# An antibody Fv against an AMP-binding enzyme C-terminal domain

The target was an AMP-binding enzyme C-terminal domain-containing protein from a Hydrogenedentes bacterium. Its site comprised a glutamate-rich helix and the neighboring loops.

Target sequence: MSYKVIEETLLKHPDVVEVCAIAVPKPSKEREAKAFVVLREGRKATAEELKEFLCSQVNGLSEKVEVQVIDELPKSSTGAVLRRELVKLC

Starting Fv: VH: QVQLQESGPGLVKPSETLSVTCTVSGGSISSGPSLLGWIRQPPGKGLEWIGSIFPSGFAFYNPSLKSRVTISVDTSKNQFSLKLSSVTAADTAVYYCARRNLEVRTTSGGYVRSDSFHWGQGTLVTVSS VL: DIQMTQSPSTLSASVGDSVTITCRASQSISSKLAWYQQKPGKAPKLLIYKATILQSGVPSRFSGSGSGTEFTLTISSLQPDDFATYYCQQYNIFPYTFGQGTKLEIK

This is the structural model for those sequences.
């Protein structure tokens, strides 16, 4: 599972401004990774559209990856994404 | 029940642009996640995917046709359209529109929609002088 | 691009027979495979999606199996209405691709 490929692919979507992909804490064959996506203001792409956008371009993901749209990524005072906070949303 | 109907010119001259419109009824094209597609079939031959578009307007095209094809969506008219430029006799085919329902998960982990396809009836477009 | 190869190209059978049509993908498509039936002058009709799931309204004598690269459509107890051309389609990765078709003819 290449989380960088997931992030880079989703960033190609014109509605997407930020992405962070993480391993889920209790993986299964249908749930290995989750991508958290922040959209540009006023854009309305759904999690299902973004998942299909991703999975139709990256082979092997269709049953293994979830996508969730969130308002903002949690960040430290230095601006680094707080992945431990994203794990709580899994 | 969602229904799809193609409408097009029937006859197009070589070098011109082929244009076909799909009208969706029995549901909105923006009511629930879907992928809207165009497929063609030359007489007596197999099926070729032309491209697909999300209702949000983002499209993907078959690389074999990419330079000549545009797919667009008009959600206010509940329609999506195909334009294929610079046509030749090889573009003579029955043109089908289709809608793929995308699965939607519930918060409990189940699904509220199945992952299935609905096709229109098809419209023949002939490229001839 | 993922090439879909169907076999056989033509199949002759009698009413009451059971037949199997095979579809092979050049790369894994997981279970993102559809089977269609097409009669002359008509649009393709979806029979099976996700390799194994029967579309609503399709008779249970149709069944699908497989995952990854090898898939089969089985039609048990053929009826006169089943003589048609059958196509597989992968919808895992763009571009979507179809098999070349299998014509099922009455013997």
């Amino acid at each position: 599972m290449s989380y960088k490929v997931i992030e880079e692919t989703l960033l190609k979507h014109p509605d997407v401004v930020e992405v962070c992909a993480i391993a889920v804490p209790k993986p299964s064959k249908e749930r290995e990774a989750k991508a958290f996506v922040v959209l540009r203001e006023g854009r309305k792409a759904t999690a299902e559209e973004l998942k299909e956008f991703l999975c139709s371009q990256v082979n092997g993901l269709s049953e293994k990856v979830e996508v969730q749209v969130i308002d903002e990524l949690p960040k430290s005072s230095t601006g680094a994404v707080l992945r431990r906070e994203l794990v709580k949303l899994c | 029940q969602v229904q799809l109907q193609e409408s097009g010119p029937g006859l197009v001259k070589p070098s011109e642009t082929l244009s076909v419109t799909c009208t969706v009824s029995g549901g909105s094209i923006s009511s629930g996640p879907s992928l809207l597609g165009w497929i063609r079939q030359p007489p007596g031959k197999g099926l070729e995917w032309i491209g697909s578009i999300f209702p949000s307007g983002f499209a993907f095209y078959n690389p074999s046709l990419k330079s000549r094809v545009t797919i667009s969506v008009d959600t206010s008219k509940n329609q999506f359209s195909l334009k294929l430029s610079s046509v030749t006799a090889a573009d003579t085919a029955v043109y089908y529109c289709a809608r793929r329902n995308l699965e939607v998960r519930t918060t409990s982990g189940g699904y509220v929609r199945s992952d299935s396809f609905h096709w229109g009836q098809g419209t023949l477009v002939t490229v001839s002088s | 691009d993922i090439q879909m190869t169907q076999s056989p190209s033509t199949l002759s059978a009698s009413v009451g027979d059971s037949v199997t049509i095979t579809c092979r993908a050049s790369q894994s498509i997981s279970s993102k495979l559809a089977w269609y039936q097409q009669k002359p002058g008509k649009a393709p009709k979806l029979l099976i999606y996700k390799a194994t799931i029967l579309q609503s309204g399709v008779p249970s004598r149709f069944s699908g199996s497989g995952s990854g690269t090898e898939f089969t459509l089985t039609i048990s107890s053929l009826q006169p209405d089943d003589f048609a051309t059958y196509y597989c389609q992968q919808y895992n990765i763009f571009p979507y691709t179809f098999g070349q078709g299998t014509k099922l003819e009455i013997k």

All structures and binding outcomes here came from prediction, and none was measured. Heavy chain (HC) and light chain (LC) residues are numbered sequentially along each chain; residues without a chain label belong to the target.

Initially, the HC covered Glu48, Glu49, Glu52 and Phe53, with HC Arg100 forming a salt bridge to Glu52. The LC met Ser56, Val58 and Asn59.

## The helix face and its edges

Adding glycine in place of HC Phe54 and tyrosine in place of LC Phe94 was predicted to make binding much weaker. No reliable pose emerged. HC Phe54 had rested on Glu49, Glu52 and Phe53, a surface that glycine has no side chain to cover.

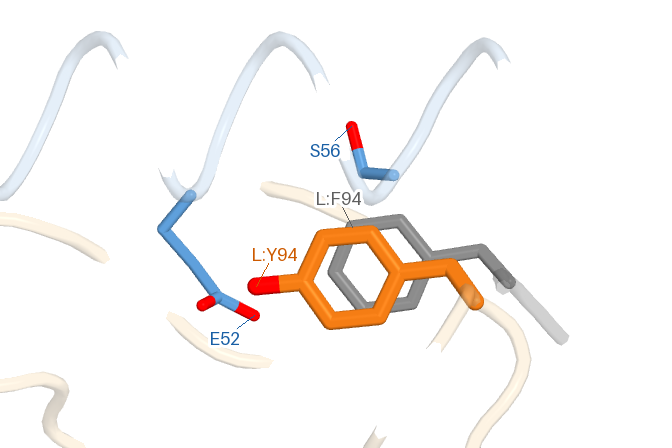
Tyrosine in place of LC Phe94 near Glu52 and Ser56, with the old side chain gray, the new one orange and target residues blue. Each close-up shows one of several predicted models, with close polar atoms joined by dashes; only those that persist from model to model count as bonds in the text.

Our calculations indicated that tyrosine in place of HC Leu102, with lysine in place of HC Val104, strongly disfavored complex formation. The original residues had packed against Glu52 and Glu48, respectively. Although lysine might seem suited to this acidic patch, the variant could not be placed with confidence.

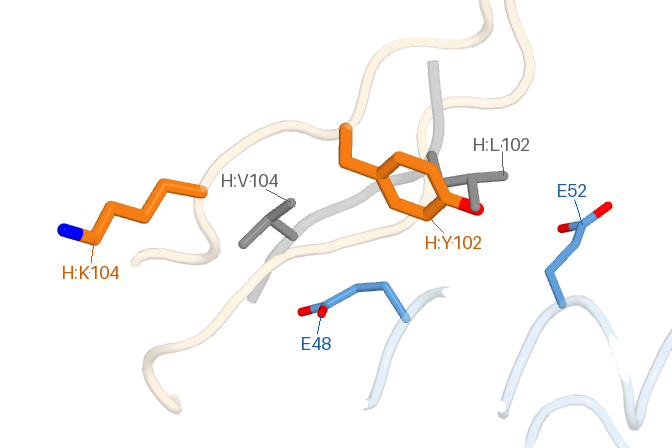
Tyrosine in place of HC Leu102 and lysine in place of HC Val104, with Glu48 and Glu52.

The variant with alanine in place of HC Pro33 and phenylalanine in place of LC Asn92 was a far weaker predicted binder. Its position was uncertain. The proline had lain against Glu48, and phenylalanine cannot reproduce the asparagine's side-chain hydrogen bonding to Asn59.

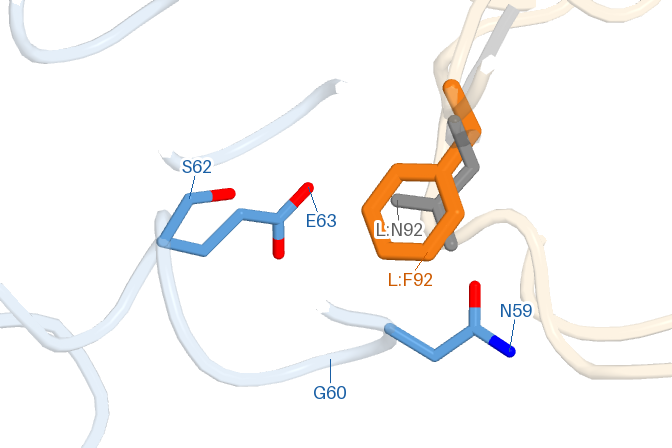
Phenylalanine in place of LC Asn92, with Asn59, Gly60, Ser62 and Glu63.

Modelled binding after substituting aspartate for HC Phe54, methionine for HC Phe58 and alanine for LC Ser30 was greatly reduced. No dependable complex formed. Both rings had packed on Phe53, and aspartate would bring negative charge toward Glu49 and Glu52. The serine had made no steady contact.

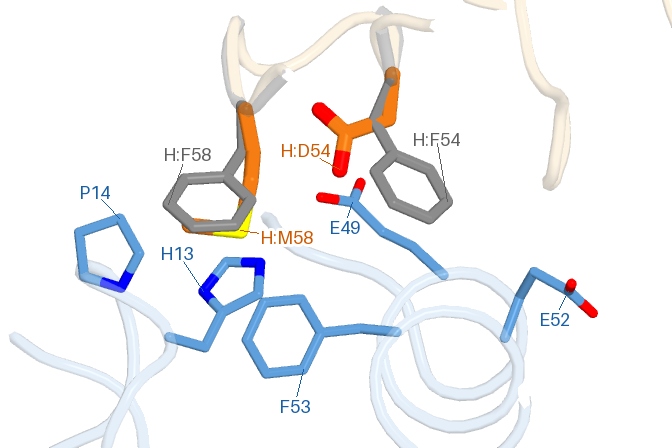
Aspartate in place of HC Phe54 and methionine in place of HC Phe58, overlaid on the earlier pose, with His13, Pro14, Glu49, Glu52 and Phe53.

## The CDR3 loops

Introducing lysine in place of HC Arg105 and leucine in place of LC Ile93 raised predicted affinity, and this variant became the running best. The arginine had sat near Lys51, whereas the lysine only grazed Glu30, possibly easing charge repulsion. The leucine kept Ser56 and Asn59 but exchanged Val58 for Gln57. HC Ser56 also gained packing on Ala45 and a backbone hydrogen bond to Glu49. Neither change was tested alone.

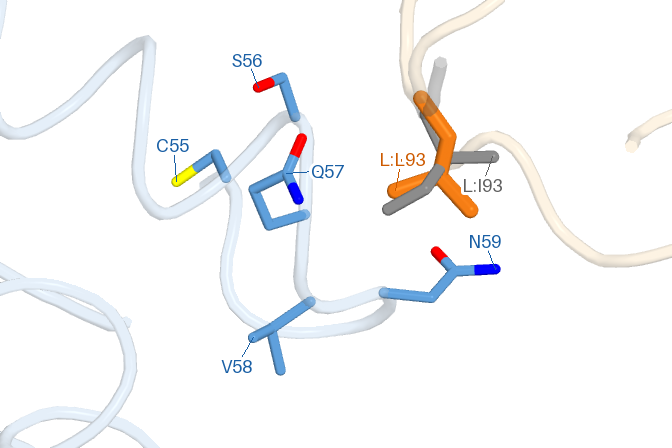
Leucine in place of LC Ile93, with Cys55 through Asn59.

With histidine in place of HC Leu102 and leucine in place of LC Tyr96, computed affinity stood far below that of the running best. The pose was unresolved. HC Leu102 had packed on Glu48 and Glu52, while LC Tyr96 had only brushed Glu52, so the contacts did not reveal which change mattered.

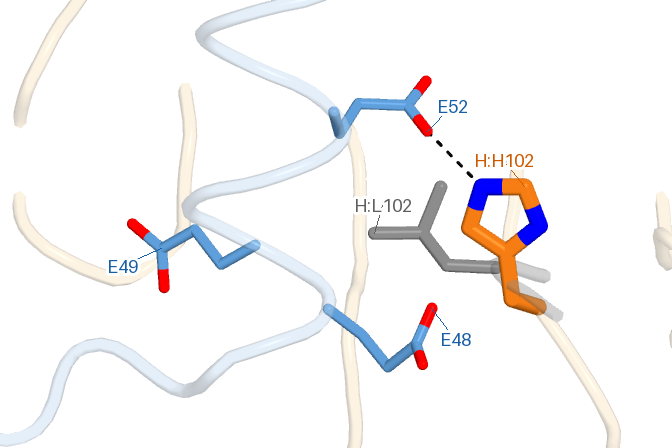
Histidine in place of HC Leu102, with Glu48, Glu49 and Glu52.

## The Pro14–Phe53 patch and its surroundings

Adding valine in place of HC Pro55, isoleucine in place of HC Phe58 and tyrosine in place of LC Phe94 was expected to weaken binding sharply. The isoleucine still met His13, Pro14 and Phe53, and the tyrosine still held Ser56. However, the valine lost a faint contact with Glu49, HC Ser56 lost its recent gains and HC Pro33 left Glu48. A new salt bridge from HC Arg113 to Glu48 evidently did not compensate.

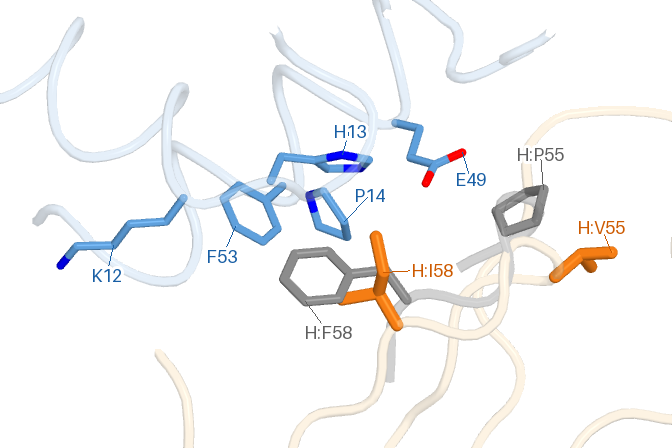
Valine in place of HC Pro55 and isoleucine in place of HC Phe58, with Lys12, His13, Pro14, Glu49 and Phe53.

Calculations indicated that tyrosine in place of HC Phe58, asparagine in place of LC Ser30 and arginine in place of LC Lys32 heavily disfavored the complex. The arginine gained a salt bridge to Glu52, but the tyrosine lost His13, and HC Ser56 again lost Ala45 and its backbone bond. The added hydroxyl may have suited this largely nonpolar patch poorly.

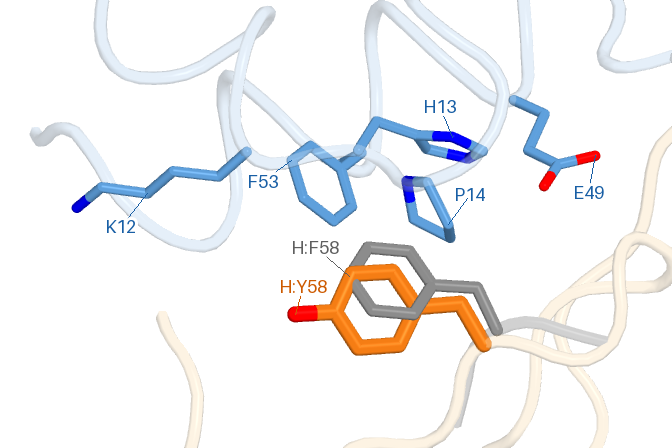
Tyrosine in place of HC Phe58, with Lys12, His13, Pro14, Glu49 and Phe53.

The variant carrying arginine in place of HC Ser56 and methionine in place of HC Leu102 was a much weaker binder in the model. It had no well-defined pose. The small serine had hydrogen-bonded to Glu49, an arrangement a long arginine might not preserve despite its complementary charge.

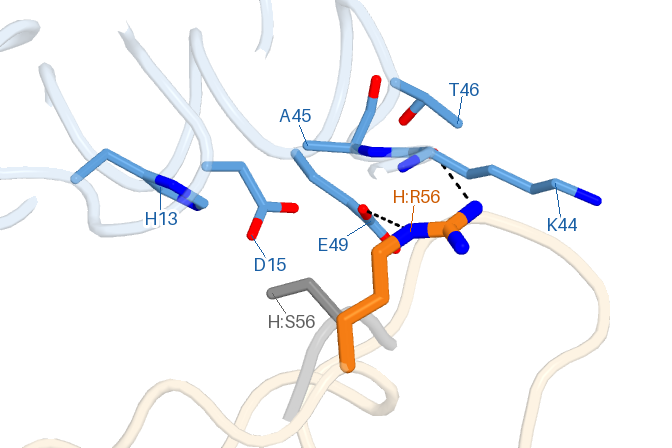
Arginine in place of HC Ser56, with His13, Asp15, Lys44, Ala45, Thr46 and Glu49.

## The Ser56–Asn59 segment and the adjoining helix

Predicted binding after substituting asparagine for LC Ser30 and leucine for LC Phe94 was markedly reduced. The leucine retained the backbone bond and packing with Ser56, and the asparagine remained peripheral. The losses lay elsewhere: LC Gln27 no longer bonded to Asn59, and HC Ser56 loosened its hold on Ala45 and Glu49.

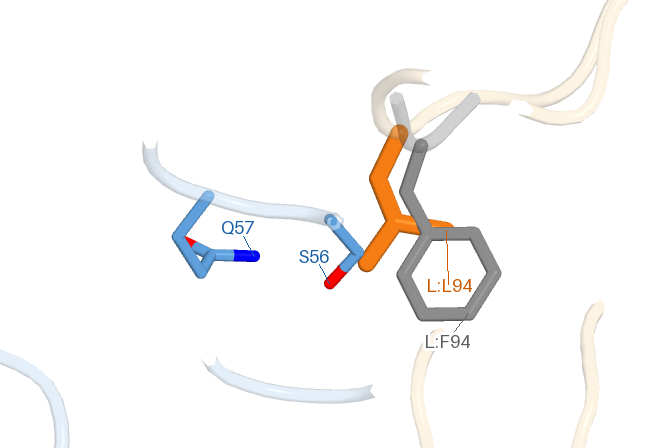
Leucine in place of LC Phe94, with Ser56 and Gln57.

Introducing glutamine in place of HC Phe54 and tyrosine in place of LC Leu93 steeply lowered computed affinity. No credible pose remained. Glutamine removed the aromatic partner of Phe53, and tyrosine may have been too bulky for the leucine's seat against Ser56, Gln57 and Asn59.

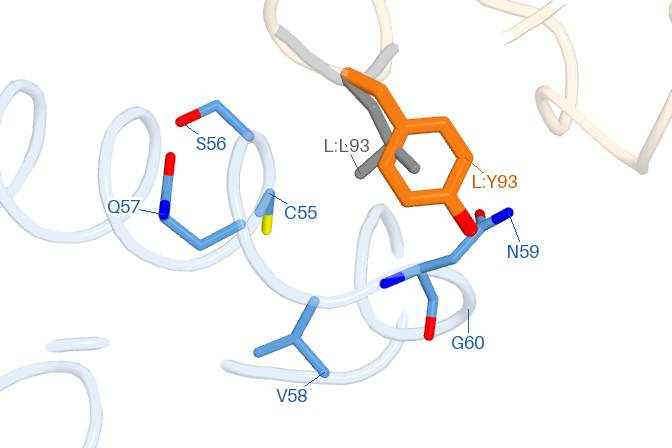
Tyrosine in place of LC Leu93, overlaid on the earlier pose, with Cys55 through Gly60.

With lysine in place of HC Phe54 and leucine in place of LC Ser28, predicted affinity stood far below the running best. The Fv could not be placed reliably. LC Ser28 had made a backbone hydrogen bond to Asn59. Both charges had now fared badly at HC 54, suggesting that ring packing mattered more there than the nearby glutamates.

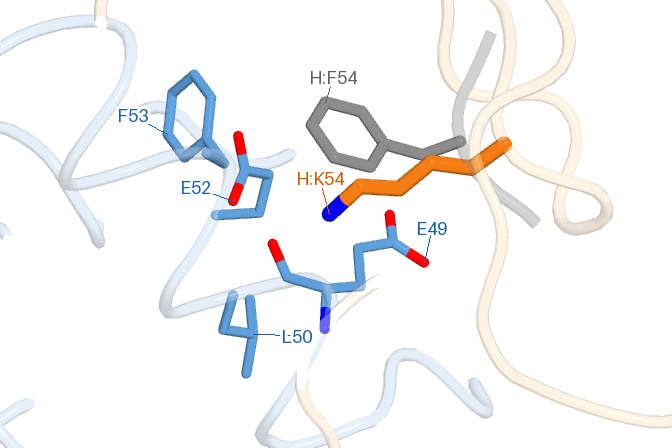
Lysine in place of HC Phe54, overlaid on the earlier pose, with Glu49, Leu50, Glu52 and Phe53.

Adding proline in place of HC Phe58, phenylalanine in place of HC Leu102 and aspartate in place of LC Ser28 was predicted to make binding far weaker. The Fv shifted, bringing the proline to Leu82 and the phenylalanine to Glu72, Leu73 and Pro74. The aspartate had no steady partner, and HC Phe54 left Phe53.

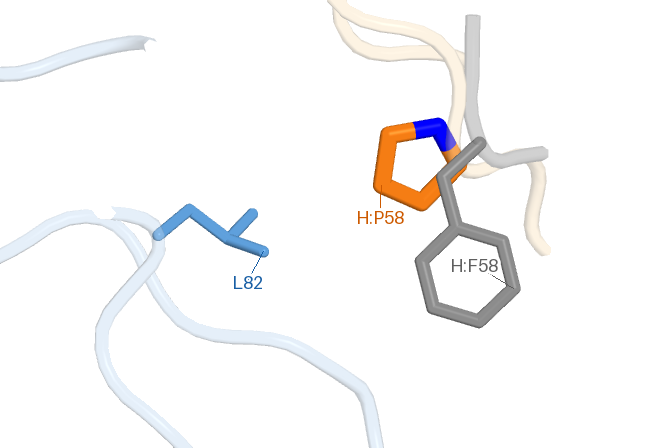
Proline in place of HC Phe58 near Leu82, with the old binder overlaid on the new pose.

Our calculations indicated that arginine in place of HC Ser56, proline in place of HC Tyr111 and isoleucine in place of LC Leu93 disfavored complex formation. The arginine lay against Lys44, giving up Ala45 and the hydrogen bonds to Glu49, which plausibly explained the decline. The proline lost a light touch on Glu63, and the isoleucine resumed its starting contacts.

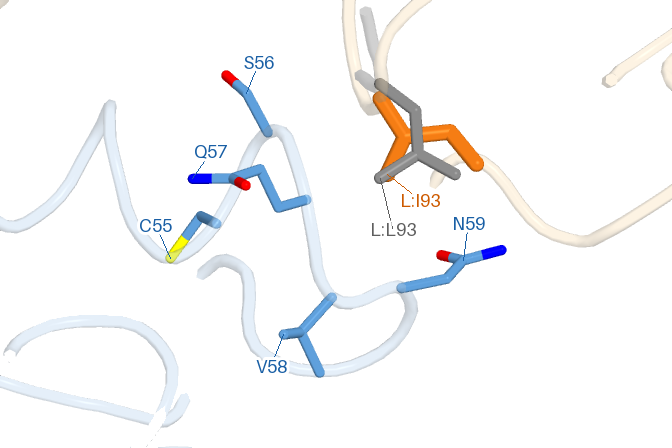
Isoleucine in place of LC Leu93, with Cys55 through Asn59.

The variant with aspartate in place of LC Ser28 and tyrosine in place of LC Phe94 was a far weaker predicted binder. Its docking was indeterminate. Both original residues had made backbone hydrogen bonds, to Asn59 and Ser56 respectively, which new side chains could in principle retain, so the contacts offered no clear explanation.

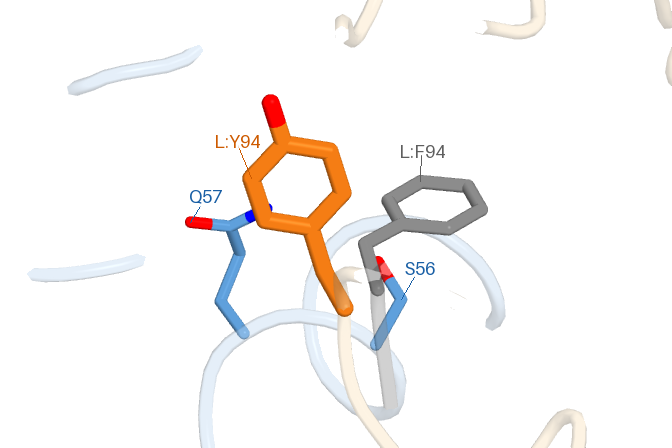
Tyrosine in place of LC Phe94, with Ser56 and Gln57.

## CDR-H2 and the CDR3 loops

Modelled binding after substituting leucine for HC Pro55 and tyrosine for HC Phe58 was reduced. The leucine, like the proline, only skimmed Glu49, while the tyrosine again lost His13. HC Arg113 formed a salt bridge with Glu48, but HC Glu103 also approached that negative charge, perhaps offsetting the gain.

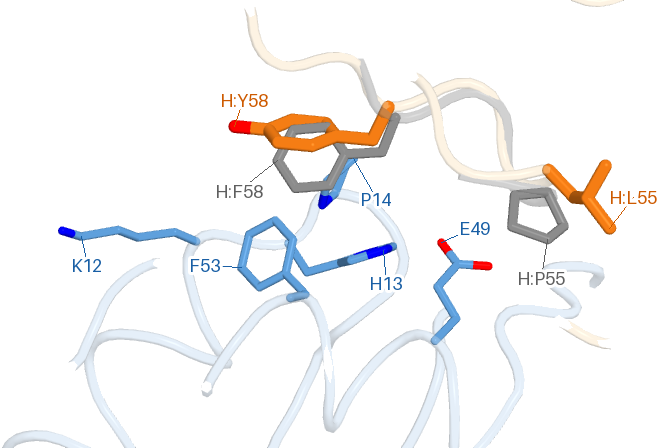
Leucine in place of HC Pro55 and tyrosine in place of HC Phe58, with Lys12, His13, Pro14, Glu49 and Phe53.

Introducing tyrosine in place of HC Leu102, isoleucine in place of LC Leu93 and threonine in place of LC Phe94 raised predicted affinity, giving a new running best. The tyrosine kept the packing on Glu48 and Glu52, and the isoleucine spanned Ser56 through Asn59. The threonine retained the backbone bond to Ser56 and added a hydrogen bond to Gln57, while LC Tyr96 came to rest on Ser56.

Together these may have outweighed the loss of HC Pro33's packing and HC Ser56's earlier gains. Tyrosine at HC 102 was thus tolerated here, casting suspicion on its earlier companion, lysine at HC 104.

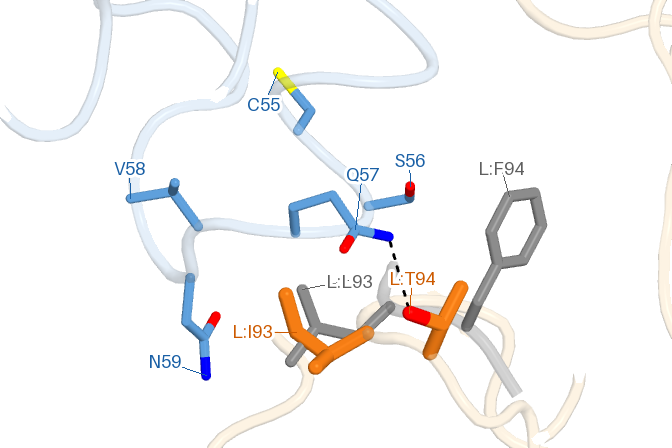
Isoleucine in place of LC Leu93 and threonine in place of LC Phe94, with Cys55 through Asn59.

With serine in place of HC Tyr111, arginine in place of LC Gln27 and aspartate in place of LC Asn92, computed affinity stood far below the running best. No trustworthy pose was found. Serine was probably too short to replace the tyrosine's packing and hydrogen bond with Glu63, and aspartate lacks the amide that had engaged Asn59.

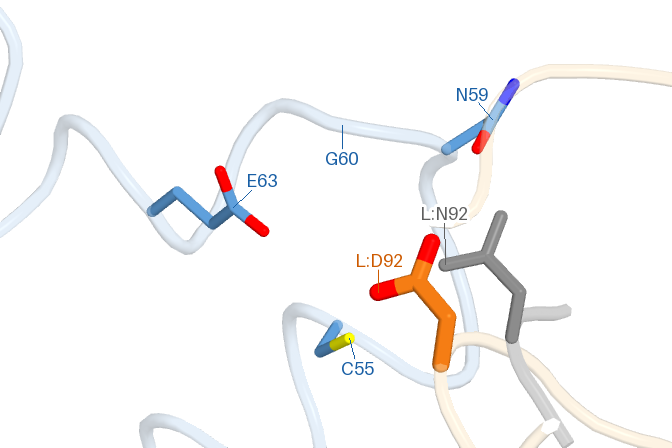
Aspartate in place of LC Asn92, with Cys55, Asn59, Gly60 and Glu63.

## The resulting interface

The overall best design carried HC Tyr102, HC Lys105 and LC Thr94, with LC Ile93 restored. It had a confidently modelled interface and was predicted to bind far better than the starting Fv.

Final Fv: VH: QVQLQESGPGLVKPSETLSVTCTVSGGSISSGPSLLGWIRQPPGKGLEWIGSIFPSGFAFYNPSLKSRVTISVDTSKNQFSLKLSSVTAADTAVYYCARRNYEVKTTSGGYVRSDSFHWGQGTLVTVSS VL: DIQMTQSPSTLSASVGDSVTITCRASQSISSKLAWYQQKPGKAPKLLIYKATILQSGVPSRFSGSGSGTEFTLTISSLQPDDFATYYCQQYNITPYTFGQGTKLEIK

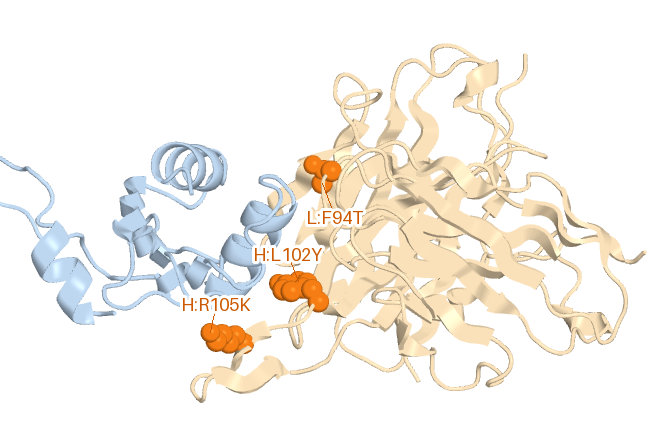
The final complex, with the target pale blue, the binder pale orange and side chains differing from the start as orange spheres.

Because changes always came in groups, preferences at individual positions remained inferences. The predictions favored phenylalanines at HC 54, 58 and 60 around Phe53, a small hydrogen-bonding serine at HC 56 for Glu49, and HC Arg100 opposite Glu52. HC Tyr102 and Val104 covered the helix glutamates, and HC Tyr111 engaged Glu63. On the LC, they favored Ser28 and Asn92 for hydrogen bonding to Asn59, an aliphatic residue at 93, and small, polar threonine at 94 for Gln57.

The predictions argued against replacing HC Phe54 or Phe58, enlarging HC Ser56, or putting tyrosine at LC 93 or 94. They also discouraged adding positive charge merely because the helix is acidic, since new salt bridges did not rescue variants that lost packing and hydrogen bonds.